Q: What surface does this minibinder cover on its target, 1-acyl-sn-glycerol-3-phosphate acyltransferase from an Actinomycetota bacterium?

Target: MADKPKPGIGRVALQSGAVVVPVAIYGSQKVRNWKKLQAPKVRVSFGEPLRYEIVADPTREQQQAVADEIFAEIKALYAELEASAKS

Starting binder: SRKRLKVEIPPGENDEDIRRKLKRILKAVIKISGSSSIRLIPADPPDNPAEKKVAKLLAEVFQEVKKERIKKVKNKKDASKPRFKVVNVDEVSS

Backbone model:
């Protein structure tokens, strides 16, 4: 099921010409200490801004390519946060 | 070396303090972006309640920052103002 992201994010980016900032939000994975139960710490990280030239009527392939790029950045951000939480 | 803009929210922090931290970093993100038109695109929404709360507060604060920015551009009518939206996976999966 983890094929490709849906192209809609790519269409919005291309039609608007807006700067896209990927965002990852990561909280603690587990808390098994019943005697010291605490809400998890949450980390938020912002990726590098992504800029695209305006395309008013992008093809599905253009939309998918941009969506793939944005999704790859989001996955990278999340992985960085997850790795820092394990160390 | 490049540093990412990050914020850590301690356990149990109240909503107003969380919003204040988010607003501060969002203003920095907008400044670094160098654009009047910005879209924030978060990761897939998690089932974790703490992450959901922060995602909700982030979306609310982003709307506030948009409104403040609109007020500051009040004397120009060339504002084909960008539409700020926090797009999450749920809103795109229609």
């Amino acid at each position: 099921m983890a094929d490709k992201p849906k192209p809609g994010i790519g269409r919005v980016a291309l039609q608007s010409g807006a700067v896209v900032v990927p965002v990852a939000i990561y909280g603690s994975q587990k808390v098994r200490n019943w005697k010291k139960l605490q809400a998890p710490k949450v980390r938020v990280s912002f990726g590098e801004p992504l800029r695209y030239e305006i395309v008013a009527d992008p093809t599905r392939e253009q939309q998918q390519a941009v969506a793939d790029e944005i999704f790859a950045e989001i996955k990278a951000l999340y992985a960085e946060l997850e790795a820092s939480a394990k160390s | 070396s490049r540093k990412r803009l990050k914020v850590e929210i301690p356990p149990g922090e109240n909503d107003e303090d969380i919003r204040r931290k988010l607003k501060r970093i969002l203003k920095a993100v907008i400044k670094i972006s160098g654009s009047s038109s910005i879209r924030l695109i978060p990761a897939d929404p998690p089932d974790n309640p703490a992450e959901k709360k922060v995602a909700k507060l982030l979306a609310e604060v982003f709307q506030e920052v948009k409104k403040e920015r609109i007020k500051k551009v009040k004397n120009k009518k060339d504002a084909s103002k960008p539409r700020f939206k926090v797009v999450n996976v749920d809103e795109v999966s229609s």

A: It pairs with two exposed strand edges and covers the largely hydrophobic surface between and beside them. All structures and outcomes here are computed, not measured, and come from comparing predicted interfaces. Each trial alters the reference, the best binder so far.

Q: What happens with p.Leu5Phe and p.Val87Leu?

A: Binder Leu5 meets target Phe46 through backbone and side chain; Val87 has no stable contact. Predicted binding is unchanged, so the reference stays. The phenylalanine simply reproduces leucine's contacts.

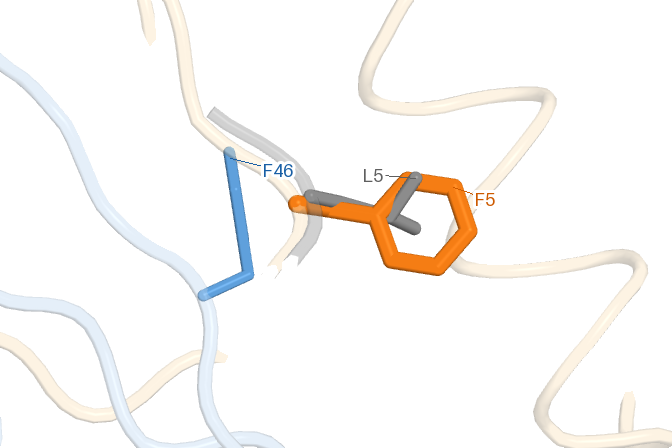
p.Leu5Phe beside target Phe46, with the old side chain gray, the new orange and the target blue. In every panel, a dashed line is a polar contact in that particular model; the discussion ignores those that don't recur across predictions.

Q: And p.Arg4Gln with p.Leu5Val?

A: Binder Arg4 touches target Leu77 and forms a salt bridge with Glu80; Leu5 lies against target Phe46. The variant ties in silico. Glutamine hydrogen-bonds to Glu80 and valine still reaches Phe46, suggesting both positions are tolerant.

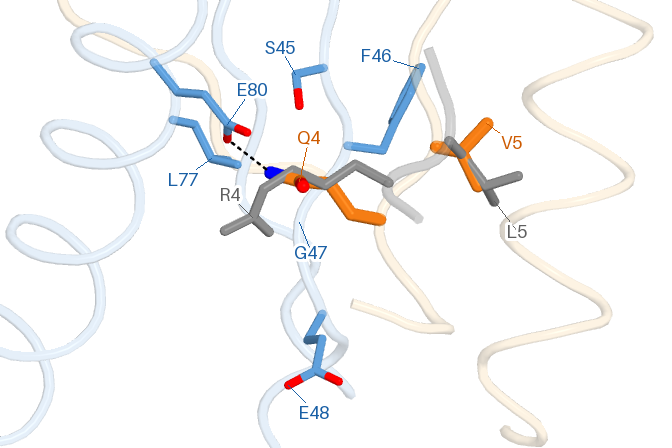
p.Arg4Gln and p.Leu5Val with target Phe46, Leu77 and Glu80.

Q: What about p.Ser35Asp, p.Leu40Met and p.Ala50Tyr?

A: Binder Ser35 grazes target Val19 and Arg51, Leu40 contacts target Val21, Val23 and Phe46, and Ala50 meets target Pro40. The modelled interaction holds steady. Aspartate settles against Val19 and tyrosine adds target Ala39, perhaps offsetting methionine's keeping only Val23.

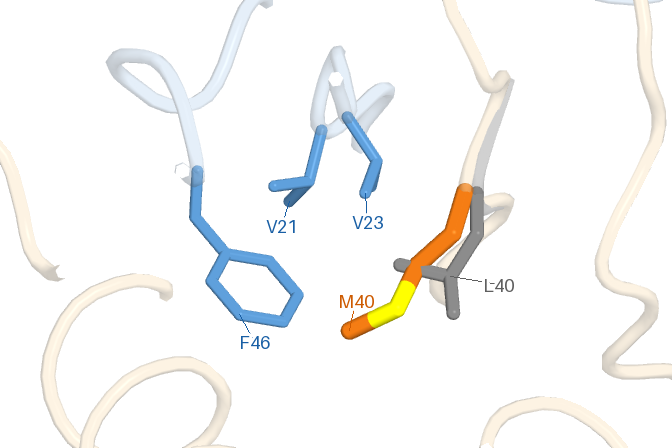
p.Leu40Met with target Val21, Val23 and Phe46.

Q: How do p.Lys3Asn, p.Ser33Ala and p.Ile41Ala fare?

A: Binder Lys3 has no lasting partner, Ser33 meets target Pro49 and Arg51, and Ile41, on the second strand, contacts target Ile9, Val20, Ile70 and Ile74. This is a predicted gain and becomes the reference. Ala41 keeps its backbone bonds but sheds that packing, and Ala33 keeps only Pro49, so the contacts leave the gain unexplained.

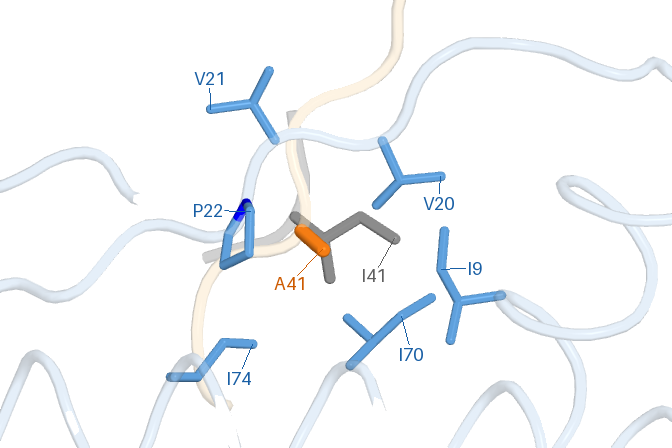
p.Ile41Ala with target Ile9, Val20, Ile70 and Ile74.

Q: What follows from p.Ser37Asn, p.Asp44Lys and p.Leu58Phe?

A: Binder Ser37 pairs with target Val19, Asp44 skims target Ala2, and Leu58 touches target Phe46. The variant is predicted to bind worse. Asparagine adds target Ser16 and Ala18, and lysine target Tyr78, but binder Leu5 and Leu26 lose Phe46, possibly displaced by the new ring.

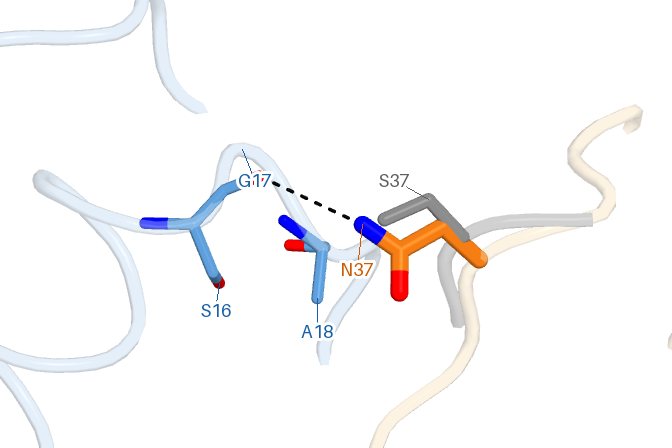
p.Ser37Asn with target Ser16 and Ala18.

Q: And p.Lys6Ile, p.Ala50Val and p.Leu58Trp?

A: The original residues touch target Ser45, Pro40 and Phe46, respectively. The predicted loss is large. The binder cannot be placed reliably, so crowding by tryptophan is only a guess.

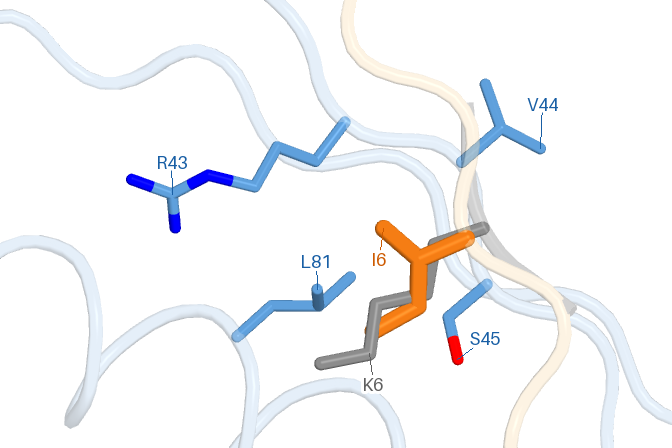
p.Lys6Ile with target Arg43, Val44 and Ser45.

Q: What do p.Ser37Pro, p.Pro42Ser and p.Asn48Ser do?

A: Binder Ser37 pairs with target Val19, while loop residues Pro42 and Asn48 only brush the target. Predicted binding stays level. The new proline preserves the pairing and adds target Ala18, while the serines contribute little contact.

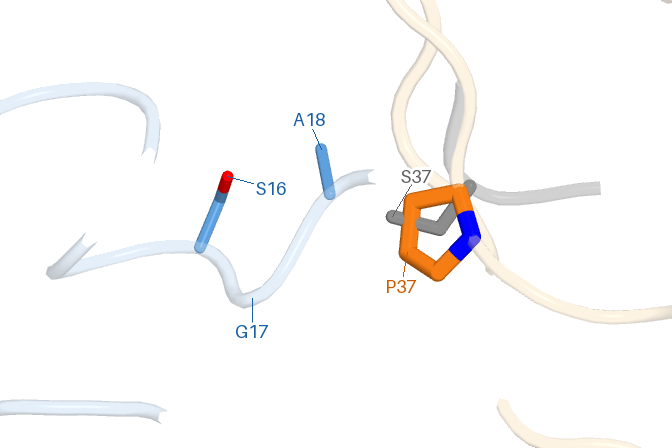
p.Ser37Pro with target Ser16, Gly17 and Ala18.

Q: How about p.Val7Asp, p.Leu40Tyr and p.Ala43Ile?

A: Binder Val7 rests on target Val44, Leu40 on target Val21 and Val23, and Ala43 hardly reaches target Val23 and Ile74. The variant underperforms in silico. Isoleucine finds target Phe71, Lys75 and Tyr78, but the binder shifts, losing Val44 packing and a backbone bond to Val21. Charge or bulk may suit these strand positions poorly.

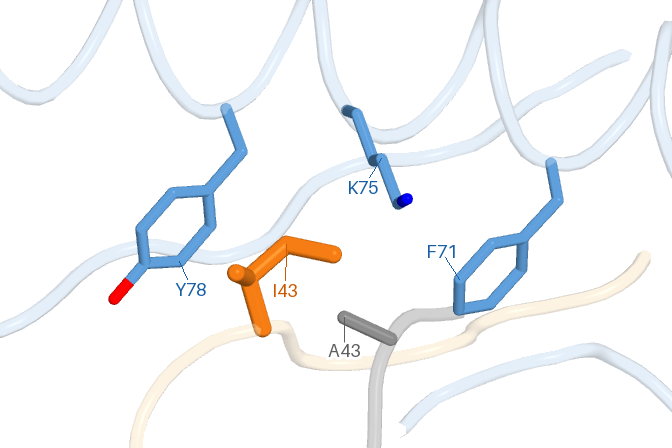
p.Ala43Ile with target Phe71, Lys75 and Tyr78, the old binder overlaid on the new pose.

Q: What comes of p.Arg39Leu and p.Ser94Gln?

A: Binder Arg39, on the second strand, touches target Ile9 and Val12; terminal Ser94 has no regular partner. The modelled interaction gets stronger, and both substitutions carry forward. Leucine retains the backbone bonds and contacts target Val12, Ala18 and Val20. Since glutamine stays unengaged, matching this nonpolar patch is the likelier cause.

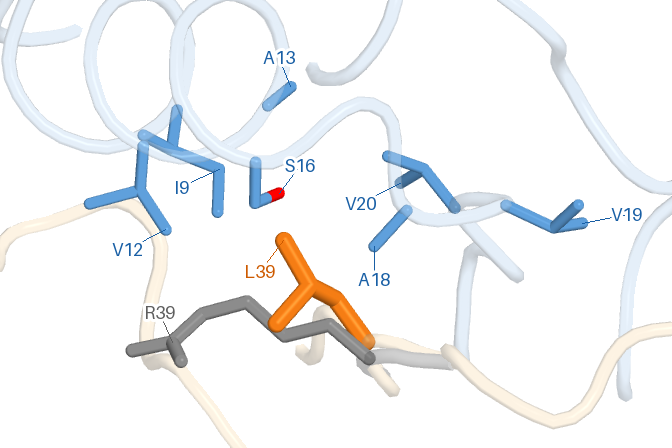
p.Arg39Leu with target Val12, Ala18 and Val20.

Q: And p.Arg2Lys, p.Ala43Trp and p.Leu58Phe?

A: Binder Arg2 lacks a stable contact, Ala43 now meets target Phe71 and Ile74, and Leu58 meets target Phe46. This design is predicted to bind far worse. Tryptophan adds target Tyr78 and phenylalanine target Val23, yet binder Leu26 and Leu40 lose Phe46. The rings may disrupt existing packing.

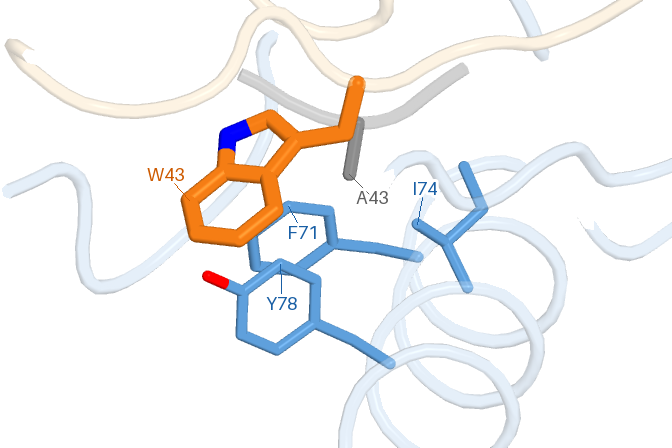
p.Ala43Trp with target Phe71, Ile74 and Tyr78.

Q: What about p.Leu39Val, p.Leu40Met and p.Asp90Gln?

A: Binder Leu39 covers target Val12, Ala18 and Val20, Leu40 covers target Val21, Val23 and Phe46, and Asp90 grazes target Lys6. A predicted loss results. Methionine keeps its partners and glutamine reaches target Phe71, but valine retains only backbone bonds, probably being too short for the patch.

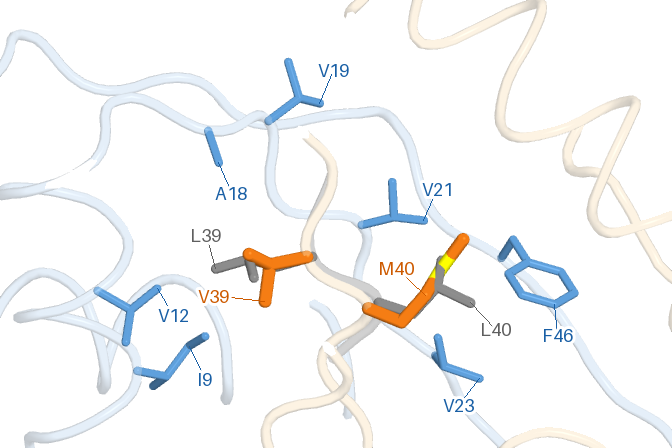
p.Leu39Val and p.Leu40Met with target Val12, Ala18, Val21 and Phe46.

Q: How do p.Ile25Met, p.Leu39Met and p.Asn48Asp compare?

A: Binder Ile25 touches target Phe46, Leu39 fills the same patch, and Asn48 skims target Gln29. The modelled interaction gets weaker. Both methionines keep the old partners and aspartate hydrogen-bonds to Gln29, so the cause is unclear, though packing on target Val44, Phe46 and Phe71 thins elsewhere.

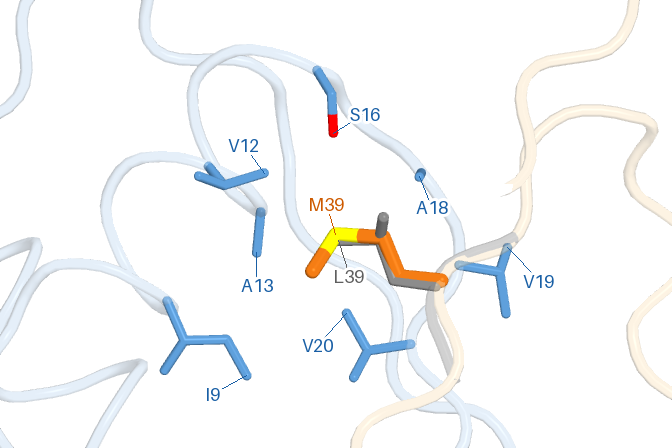
p.Leu39Met with target Ile9, Val12, Ala18 and Val20.

Q: What happens with p.Ile9Leu, p.Pro11Met and p.Ala43Leu?

A: Binder Ile9 pairs with target Val42, Pro11 touches target Gln38, Pro40 and Lys41, and Ala43 meets target Phe71 and Ile74. The variant outperforms the reference in silico and replaces it. Leu9 keeps the pairing. Met11, which has the amide hydrogen proline lacks, forms a backbone bond with Pro40 and contacts Val42, while Leu43 adds target Met1 and Tyr78. Longer pairing and fuller packing may both help.

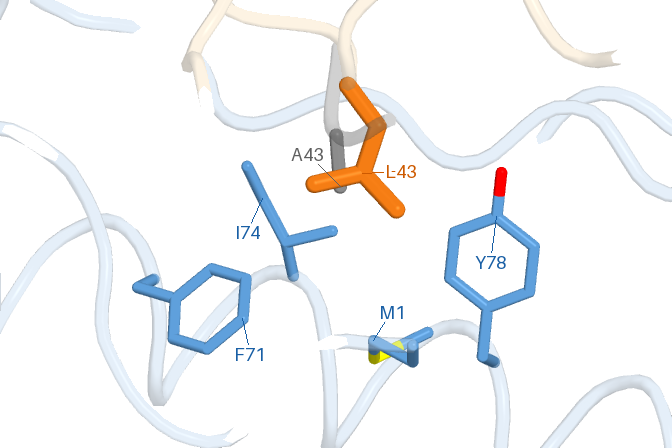
p.Ala43Leu with target Met1, Phe71, Ile74 and Tyr78.

Q: And p.Leu43Phe, p.Val87Glu and p.Asp90His?

A: Binder Leu43 has the partners just described, Val87 now touches target Ile9, and Asp90 pairs with target Lys6. Predicted binding is much the same. Phenylalanine keeps only target Phe71, while glutamate adds target Val12 and histidine preserves the pairing, possibly an even trade.

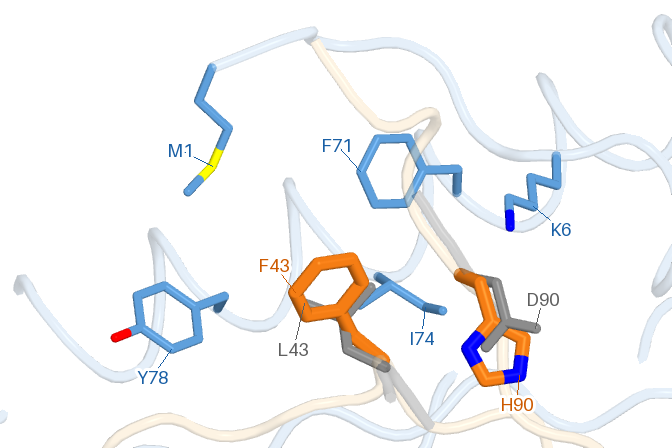
p.Leu43Phe and p.Asp90His with target Lys6, Phe71 and Tyr78.

Q: What do p.Leu9Glu, p.Val29Leu and p.Glu51Arg bring?

A: Binder Leu9 pairs with target Val42, Val29 touches target Val21 and Phe46, and Glu51 lies along target Ile25, Tyr26 and Gly27, hydrogen-bonding to the glycine's backbone. They bring a large predicted loss. Leu29 keeps its contacts, but Glu9 and neighboring Met11 lose their pairing, and Arg51 loses the Gly27 bond. Those missing hydrogen bonds plausibly account for it.

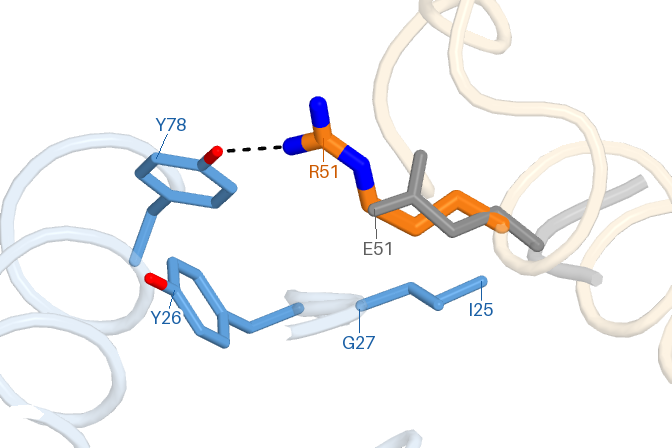
p.Glu51Arg with target Ile25, Tyr26 and Gly27.

Q: How about p.Ile38Val, p.Pro42Ala and p.Glu51Ser?

A: Binder Ile38 brushes the strand around target Val19, Pro42 contacts target Val23, and Glu51 spans target Ile25 to Gly27. The design is predicted to bind worse. Valine remains marginal, alanine scarcely reaches Val23, and serine keeps only the hydrogen bond, which points to reduced packing.

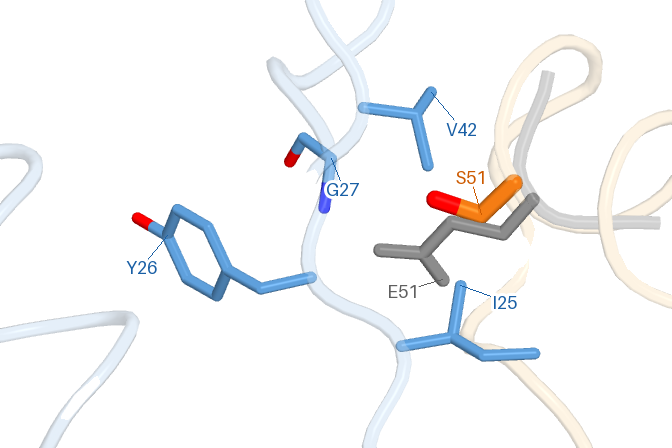
p.Glu51Ser with target Ile25, Tyr26 and Gly27.

Q: And p.Pro10Asp with p.Gly12Ser?

A: Binder Pro10 lightly touches target Pro40 and Lys41, and Gly12 skims target Ala39. The trial is neutral in silico, probably because both replacements stay peripheral.

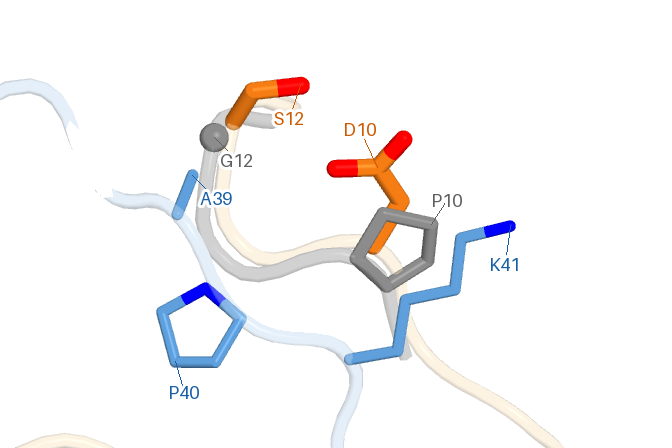
p.Pro10Asp and p.Gly12Ser with target Ala39, Pro40 and Lys41.

Q: What about p.Glu51Asp and p.Ser93Asn?

A: Binder Glu51 spans target Ile25 to Gly27; Ser93 has no consistent contact. Predicted binding hardly moves. Aspartate keeps Ile25 packing and the Gly27 bond, which apparently suffice.

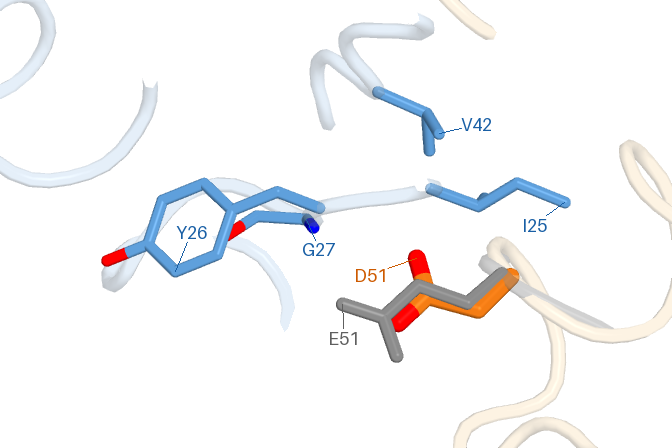
p.Glu51Asp with target Ile25, Tyr26 and Gly27.

Q: Which design is best overall?

A: The one carrying p.Lys3Asn, p.Ile9Leu, p.Pro11Met, p.Ser33Ala, p.Arg39Leu, p.Ile41Ala, p.Ala43Leu and p.Ser94Gln. It is predicted to bind far better than the start, with a confidently modelled interface.

Its sequence: SRNRLKVELPMGENDEDIRRKLKRILKAVIKIAGSSSILLAPLDPPDNPAEKKVAKLLAEVFQEVKKERIKKVKNKKDASKPRFKVVNVDEVSQ

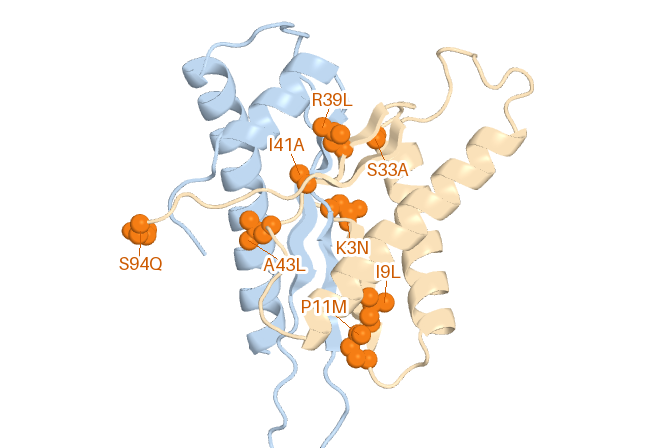
The final complex, target pale blue and binder pale orange, with substituted side chains as orange spheres.

Q: What does this target want from a binder?

A: The predictions favor backbone pairing along both edges: binder positions 5, 7, 9 and 11 with the target stretch from Pro40 to Phe46, and positions 37, 39 and 41 with target Val19, Val21 and Val23. They also favor aliphatic side chains around target Phe46, supplied by binder positions 5, 25, 26, 29 and 40.

Elsewhere on the binder, they favor leucine at 39 for the nonpolar patch, a small residue at 41, leucine at 43 against the target helix, methionine at 11, and an acidic residue at 51 that both packs and bonds to target Gly27.

They disfavor designs with aromatics at binder position 58, acids at 7 or 9, valine or methionine replacing Leu39, tryptophan at 43, or arginine or serine at 51. Because the substitutions come in groups, each of these preferences remains an inference.